User: What is the target, and where does the binder sit on it?

Model: It is a RidA family protein from Bacteroidota. The site is made of loops that combine exposed hydrophobic side chains with charged and polar ones.

User: Here are the sequences, numbered from the start of each chain.

Target: MEISQIKITPDAYEPFHLAQGHRVGDLLFISGQTAIRDDGKLIGIGDFDAQAQKAFENLDKVLKAGGSSLKNVVKVTIMLRDMGNFNKIVKLRSKYFTAPYPADTIFEVSTLFSPDALIEIEAVAVADEVADWKK

Starting minibinder, 94 residues: GLSSEEVYEILDELLDEAKEMIEERYGSISNMSEDDMKKVAREILAKFKEKFKGNKNANQHTFQFGMMFFGMSPPENEEKATQFVQVMLAIYNQ

A model of the two together, with the target as the first chain:
Amino acid sequence: MEISQIKITPDAYEPFHLAQGHRVGDLLFISGQTAIRDDGKLIGIGDFDAQAQKAFENLDKVLKAGGSSLKNVVKVTIMLRDMGNFNKIVKLRSKYFTAPYPADTIFEVSTLFSPDALIEIEAVAVADEVADWKK
Amino acid sequence: GLSSEEVYEILDELLDEAKEMIEERYGSISNMSEDDMKKVAREILAKFKEKFKGNKNANQHTFQFGMMFFGMSPPENEEKATQFVQVMLAIYNQ
Repeated sequence: MEISQIKITPDAYEPFHLAQGHRVGDLLFISGQTAIRDDGKLIGIGDFDAQAQKAFENLDKVLKAGGSSLKNVVKVTIMLRDMGNFNKIVKLRSKYFTAPYPADTIFEVSTLFSPDALIEIEAVAVADEVADWKK
Repeated sequence: GLSSEEVYEILDELLDEAKEMIEERYGSISNMSEDDMKKVAREILAKFKEKFKGNKNANQHTFQFGMMFFGMSPPENEEKATQFVQVMLAIYNQ
């Protein structure tokens, strides 16, 4: 079974001894993504919609670097600072995913890597080249 | 405590100071030895600890600083920038 690191440049996670993700055969395991720019700065302070959009964009960037896409995400874990945003998550799932939707775990946390980070999204996906479940 | 805006102002100032020290003393991070990195990191962390004294999120702010320092470094300096961030974190946790 082949295992390879998913590479992006720049890789803001590297100095902290974690990978953006790994590809294990046809599966991709993607580290949690937040609303961080390439220069390491968190955007959208106090703005859930801006942070959610950026976090999904970062997730998609890592997925594509590994040969997958949001279409082929099969499992997500969503960490929120405030579960009051749950209705927005329902809308975001329909925006970024299609049926059949990913299996999902969602919960509230007291803080993330920055106290101003509002959302973090972790994913498991199947490589685009072998996925055959969506139209 | 500090507002989010105040935190980012402090982090931006410390980042600028670190970059200025490196440029003035060594020309580029590519010219720095590990001992050079320890000297600059200790100076920056002394200011960091003063600015964030008593702040319950100080550890998170060191991670934020490290990400910003690395992310703003040119691609050719990534190895040295990684080393600097790791040196800084090691000293911070002493």

How do they meet?

Model: The binder's helices 3 and 4, with help from helix 1, face three target stretches: Thr9 to His17, Ile36 to Ile45, and Thr111 to Asp116. All structures and mutation effects here come from computational prediction, and none is measured. Each trial is compared with the working design, the best so far.

User: What does E17Q do?

Model: Predicted affinity is essentially unchanged. The binder's Glu17, in helix 1, has no lasting contact with the target, and neither does glutamine, so its charge seems to matter little. The starting sequence remains the working design.

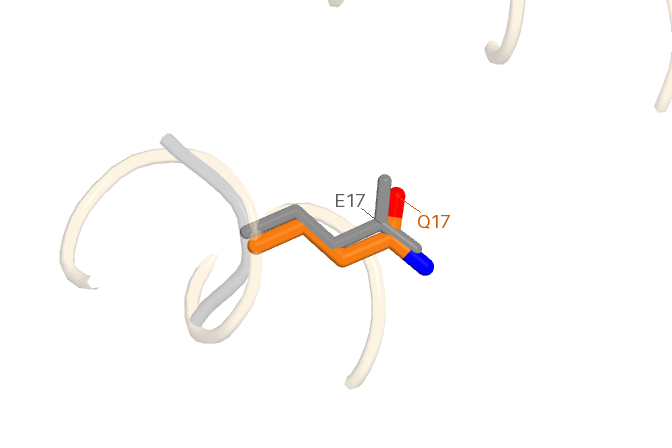
E17Q, with no target residue near enough to draw; close-ups show old side chains in gray, new ones in orange and target residues in blue. Dashes in these pictures mark polar contacts in a single prediction; a bond that most other predictions lack is treated as absent in the text.

User: What about M68H/F70N?

Model: This variant is predicted to bind much more weakly. In helix 3, Met68 lies against the target's Lys41, and Phe70 against its Asp11, Ala12 and Pro15. The variant cannot be placed reliably, so its contacts are unknown. Making both side chains more polar may sacrifice nonpolar packing.

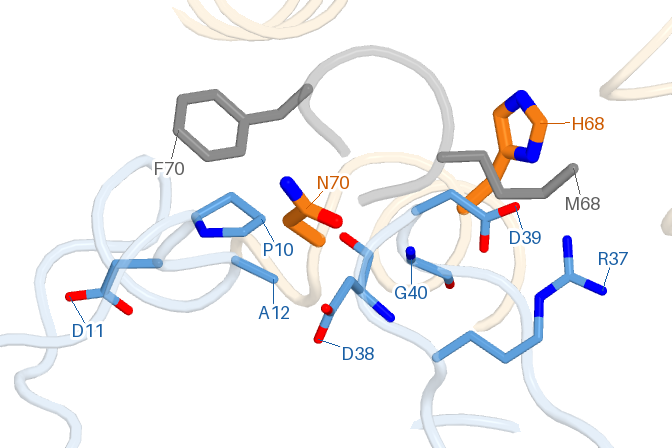
M68H/F70N laid onto the working design's pose, near target Pro10 to Ala12 and Arg37 to Gly40.

User: And S4L/M68T?

Model: Predicted affinity is far lower, with no dependable pose. Leucine cannot make the hydrogen bond from Ser4, in helix 1, to the target's Asp116, and threonine has less reach than Met68 toward its Lys41. Either could be responsible.

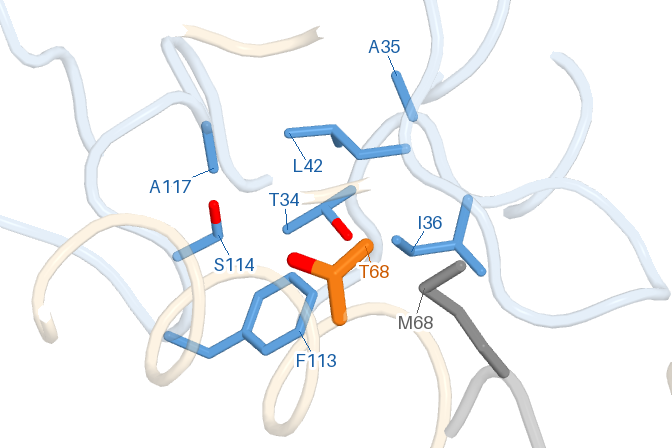
M68T laid onto the working design's pose, with target Ile36, Leu42 and Phe113 among the residues drawn.

User: How does F70W/Q86L fare?

Model: It is expected to bind far more weakly, and its placement is uncertain. Tryptophan may be too bulky for Phe70's spot by the target's Ala12 and Pro15. Leucine also cannot replace the hydrogen bond from Gln86, in helix 4, to the target's His17.

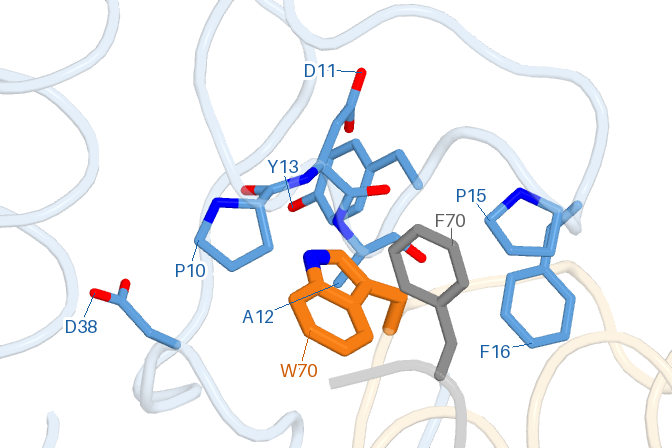
F70W laid onto the working design's pose, beside target Pro10 to Tyr13, Pro15 and Phe16.

User: What happens with D12A/F70Y?

Model: Predicted affinity is lower. Alanine removes the salt bridge from Asp12, in helix 1, to the target's Lys41, while tyrosine adds a hydroxyl to the ring at 70. The pose is too uncertain to show which matters.

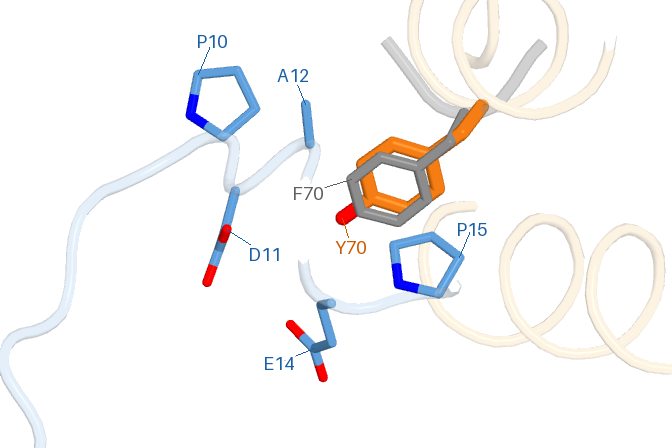
F70Y beside target Pro10, Asp11, Ala12, Glu14 and Pro15.

User: And S4H/G71N?

Model: Much weaker binding is predicted, without a trustworthy pose. Ser4 is the partner of the target's Asp116, and Gly71, in helix 3, just grazes its Asp38 to Gly40. A side chain at 71 might crowd that loop, though the change at 4 could also be the cause.

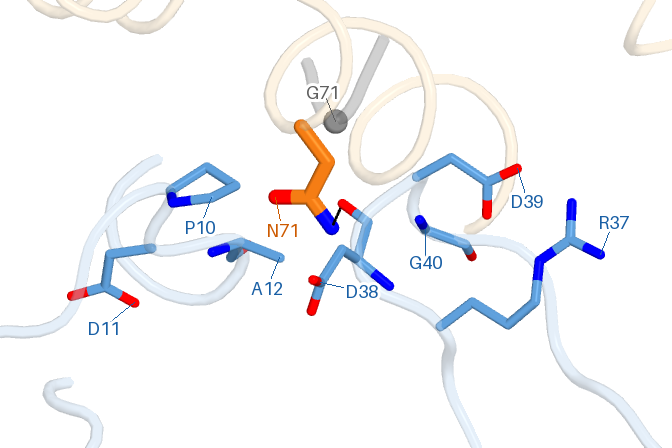
G71N near target Pro10 to Ala12 and Arg37 to Gly40.

User: What does M72R/E78I do?

Model: Predicted affinity stays about level. Like Met72 in helix 3, arginine rests against the target's Asp39. It adds a salt bridge there but also approaches the target's positive Arg37 and Lys41, so the effects may cancel. Position 78, in helix 4, only skims the target's Thr9 with either side chain. The working design is unchanged.

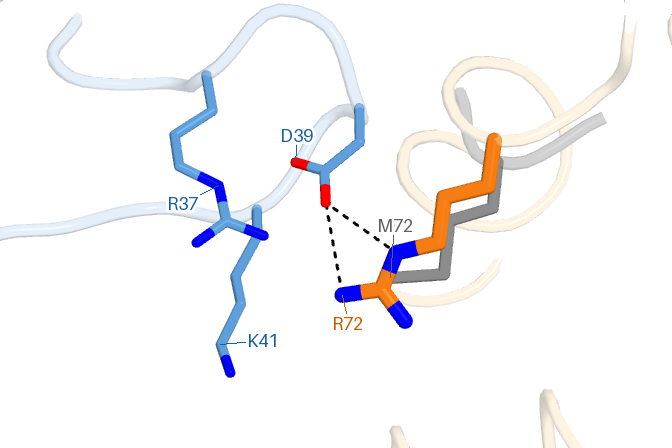
M72R with target Arg37, Asp39 and Lys41.

User: What about M67L?

Model: It is predicted to bind more tightly and becomes the working design. Met67, in helix 3, touches the target's Tyr13, Phe16 and Phe113. Leucine keeps both phenylalanines and exchanges Tyr13 for Gly40. Its branched, less flexible side chain probably fills this hydrophobic hollow more snugly.

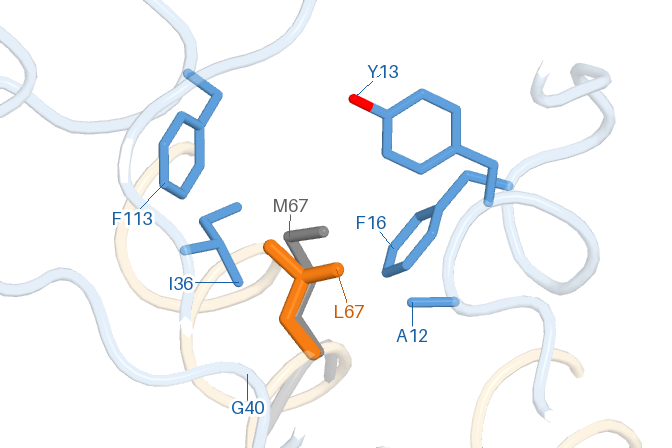
M67L among target Ala12, Tyr13, Phe16, Ile36, Gly40 and Phe113.

User: How about F63L/F70S?

Model: Predicted affinity drops. Leucine at 63, in helix 3, keeps phenylalanine's contact with the target's Phe16. Serine at 70, however, only brushes the target's Pro10, Asp11, Ala12 and Pro15, which Phe70 covers. That lost packing is the likelier cause, although the binder's Val85 also leaves Phe16.

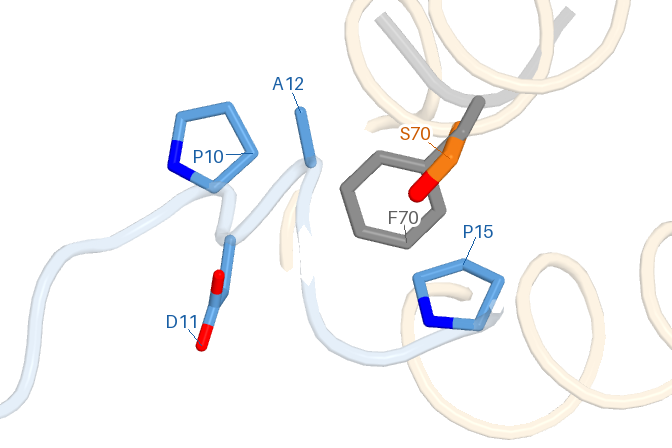
F70S beside target Pro10, Asp11, Ala12 and Pro15.

User: And N57H/L89M?

Model: Tighter binding is predicted, so both mutations join the working design. Histidine, in the loop before helix 3, meets the target's Pro115 as asparagine does. Methionine, in helix 4, meets its Phe16 as leucine does. The binder's Gln64 shifts its hydrogen bond from the target's Ser114 to the Gly40 backbone, but that shift also occurs with M72R/E78I and F63L/F70S. The contacts leave the gain unexplained.

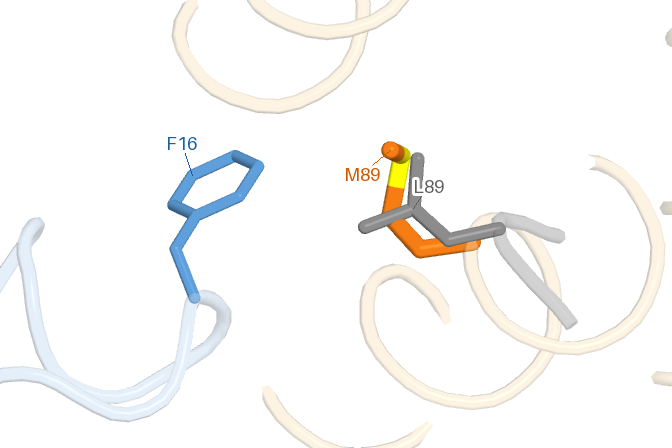
L89M against target Phe16.

User: What does F70Y do alone?

Model: It is predicted to bind more weakly. Tyrosine gains a hydrogen bond to the target's Asp11 backbone and keeps Ala12 and Pro15, but no longer packs against Pro10. The binder's Glu78 loses its own Pro10 contact and its hydrogen bond to the Asp11 backbone. The hydroxyl seems to displace an existing interaction.

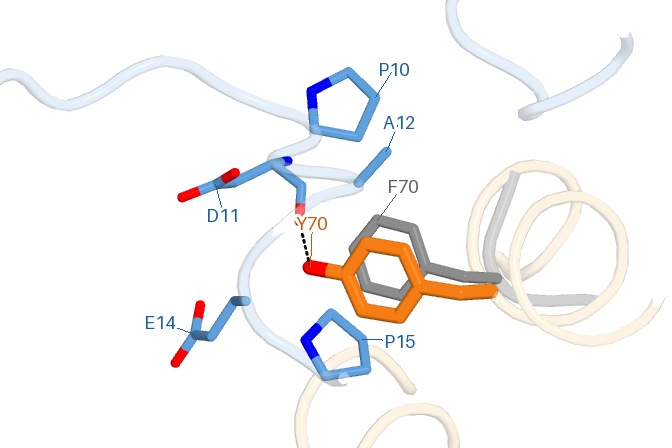
F70Y with target Pro10 to Ala12, Glu14 and Pro15.

User: What about F70W/M72Y?

Model: Predicted affinity falls sharply, and no reliable arrangement emerges. Phe70 covers the target's Pro10 to Ala12 and Pro15, while Met72 now leans on its Lys41. Both replacements are bulkier. Tryptophan at 70 appears in both this pair and F70W/Q86L, which casts suspicion on it without isolating it.

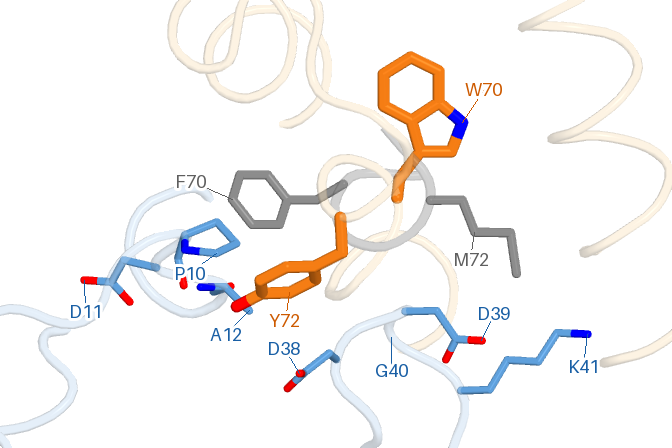
F70W/M72Y laid onto the working design's pose, near target Pro10 to Ala12 and Asp38 to Lys41.

User: And H57R/Q60L?

Model: The pair is expected to bind much more weakly, with its position unresolved. Gln60, in helix 3, hydrogen-bonds to the target's Thr111 and Leu112 backbone and lies along Phe113 to Pro115. Leucine cannot make those bonds, a plausible cause, but arginine may also disturb the packing of His57 on the target's Pro115.

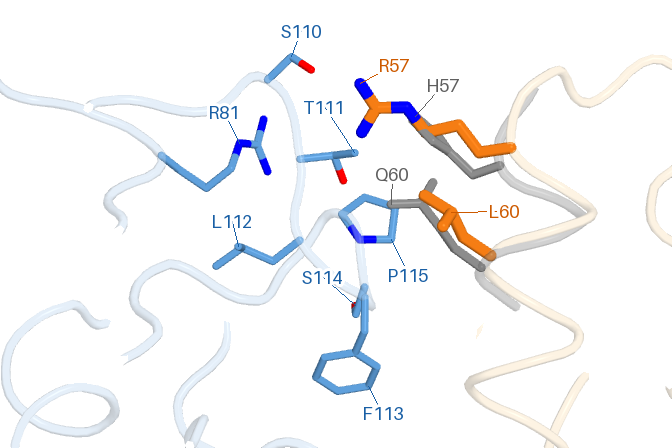
H57R/Q60L beside target Arg81 and Ser110 to Pro115.

User: How does F63L/G66L fare?

Model: Predicted affinity is higher, and this becomes the working design. Leu63 reaches the target's Phe113 as well as the Phe16 that Phe63 touches. Leu66, also in helix 3, packs against Phe16 where glycine hardly reaches. The binder's Gln64 adds a hydrogen bond to the target's Leu42 backbone. The leucines probably enclose Phe16 better, and replacing glycine may steady the helix, but their separate shares are unknown.

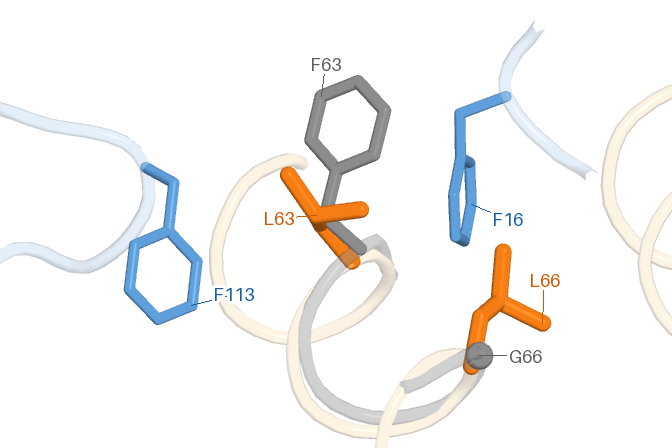
F63L/G66L with target Phe16 and Phe113.

User: What happens with A46P/M68H?

Model: Weaker binding is predicted. Position 46 makes no stable target contact before or after, but proline could distort helix 2. His68 trades methionine's packing on the target's Lys41 for contact with Asp39, including a backbone hydrogen bond. The binder's Tyr8 also leaves Lys41, and its Gln64 gives up the target's Gly40 and Leu42 for Ser114.

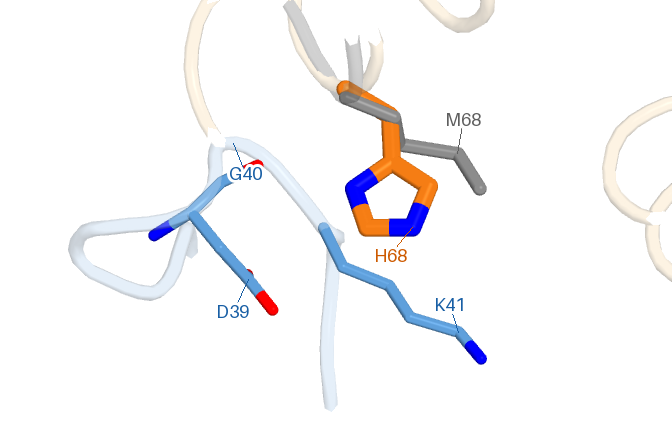
M68H beside target Asp39, Gly40 and Lys41.

User: And M68F?

Model: Predicted affinity is much lower. Phenylalanine keeps methionine's contact with the target's Lys41 and adds Gly40. Yet the binder's Tyr8 again leaves Lys41, and its Gln64 again loses the target's Gly40 and Leu42 backbone. A rigid ring seems to disrupt the neighboring interactions that flexible methionine allows.

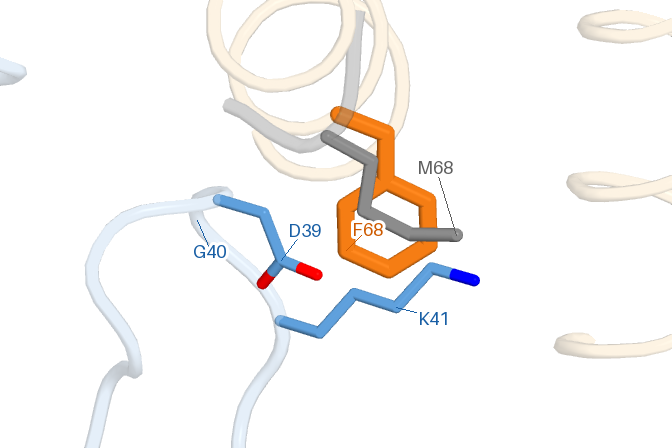
M68F against target Asp39, Gly40 and Lys41.

User: What about L66G/F70Y?

Model: This one is predicted to bind far more weakly. Glycine gives up most of Leu66's contact with the target's Phe16, and Tyr70 again trades Pro10 for a hydrogen bond to the Asp11 backbone. The binder's Gln64 also loses the target's Leu42. F70Y alone costs less, which suggests that Leu66 matters, though that comparison involves a different working design.

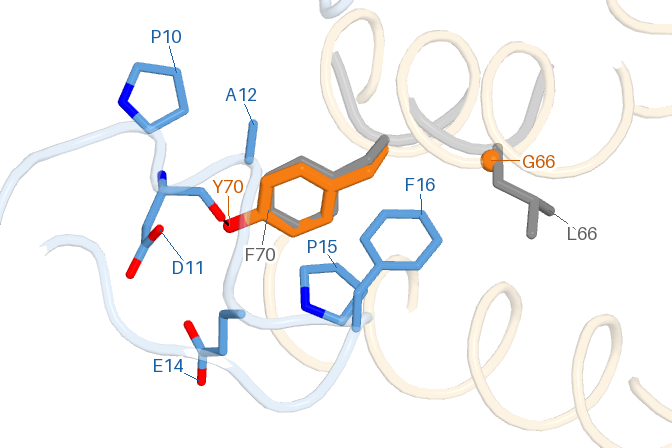
L66G/F70Y near target Pro10 to Ala12 and Glu14 to Phe16.

User: How about M68H/F70Y?

Model: Predicted affinity goes down. His68 keeps methionine's contact with the target's Lys41 and hydrogen-bonds to its Asp39 backbone, while Tyr70 retains only Ala12 and Pro15 of Phe70's partners. The binder's Gln64 loses its backbone bonds, as in the other posed variants with a ring at 68. The new polar contact apparently does not repay these losses.

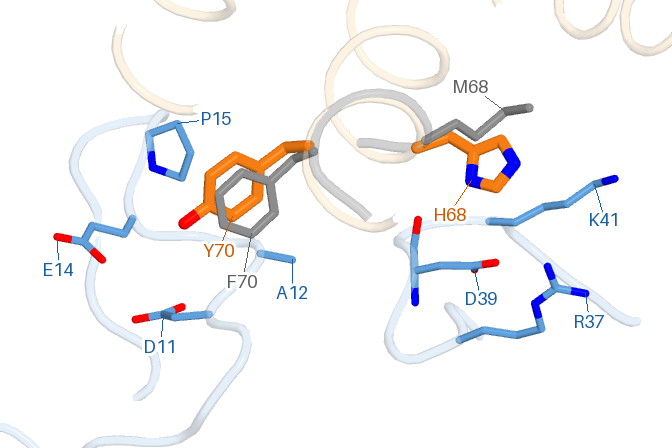
M68H/F70Y with target Asp11, Ala12, Pro15, Asp39 and Lys41 among the residues drawn.

User: What does Q64L do?

Model: It is expected to bind more weakly. Gln64, in helix 3, hydrogen-bonds to the target's Gly40 and Leu42 backbone, whereas leucine makes only glancing contact with those residues, Ile36 and Phe113. Despite the hydrophobic surroundings, the exposed backbone seems to need a polar partner.

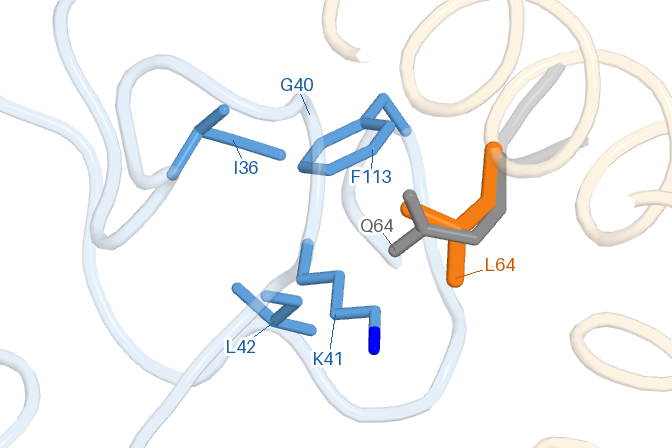
Q64L among target Ile36, Gly40, Lys41, Leu42 and Phe113.

User: Which design comes out best overall?

Model: The one carrying N57H/F63L/G66L/M67L/L89M. It is predicted to bind much more tightly than the start, and its interface is modelled with confidence.

Final sequence: GLSSEEVYEILDELLDEAKEMIEERYGSISNMSEDDMKKVAREILAKFKEKFKGNKHANQHTLQFLLMFFGMSPPENEEKATQFVQVMMAIYNQ

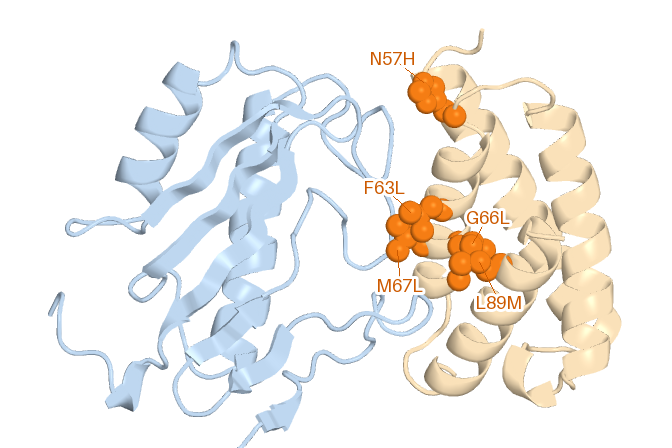
The final complex, with the target in pale blue, the binder in pale orange and side chains that differ from the start as orange spheres.

User: So what does this target want from a binder?

Model: The predictions favor aliphatic side chains around the target's Phe16: the binder's Leu63, Leu66, Leu67, Val85 and Met89, with Leu63 and Leu67 also reaching Phe113. Of these, only Leu67 shows a benefit in isolation. They also favor phenylalanine at 70, over the target's Pro10 to Ala12 and Pro15, and flexible methionine at 68, against its Lys41.

Around that core, the favored design has glutamines that hydrogen-bond: Gln64 to the target's Gly40 and Leu42 backbone, Gln60 to its Thr111 and Leu112, and Gln86 to its Pro15 and His17. At the rim, the binder's Ser4 pairs with the target's Asp116, Asp12 with Lys41, and His57 with Pro115. Apart from Gln64, the evidence for these comes from paired mutations.

The clearest things to avoid are phenylalanine at 68, tyrosine at 70 and leucine at 64. Other replacements at 68 and 70, a side chain at 71 and proline in helix 2 also look unfavorable, though only in combination. An added hydrogen bond or salt bridge is not enough to raise predicted affinity here when it displaces good packing or sits beside like charges.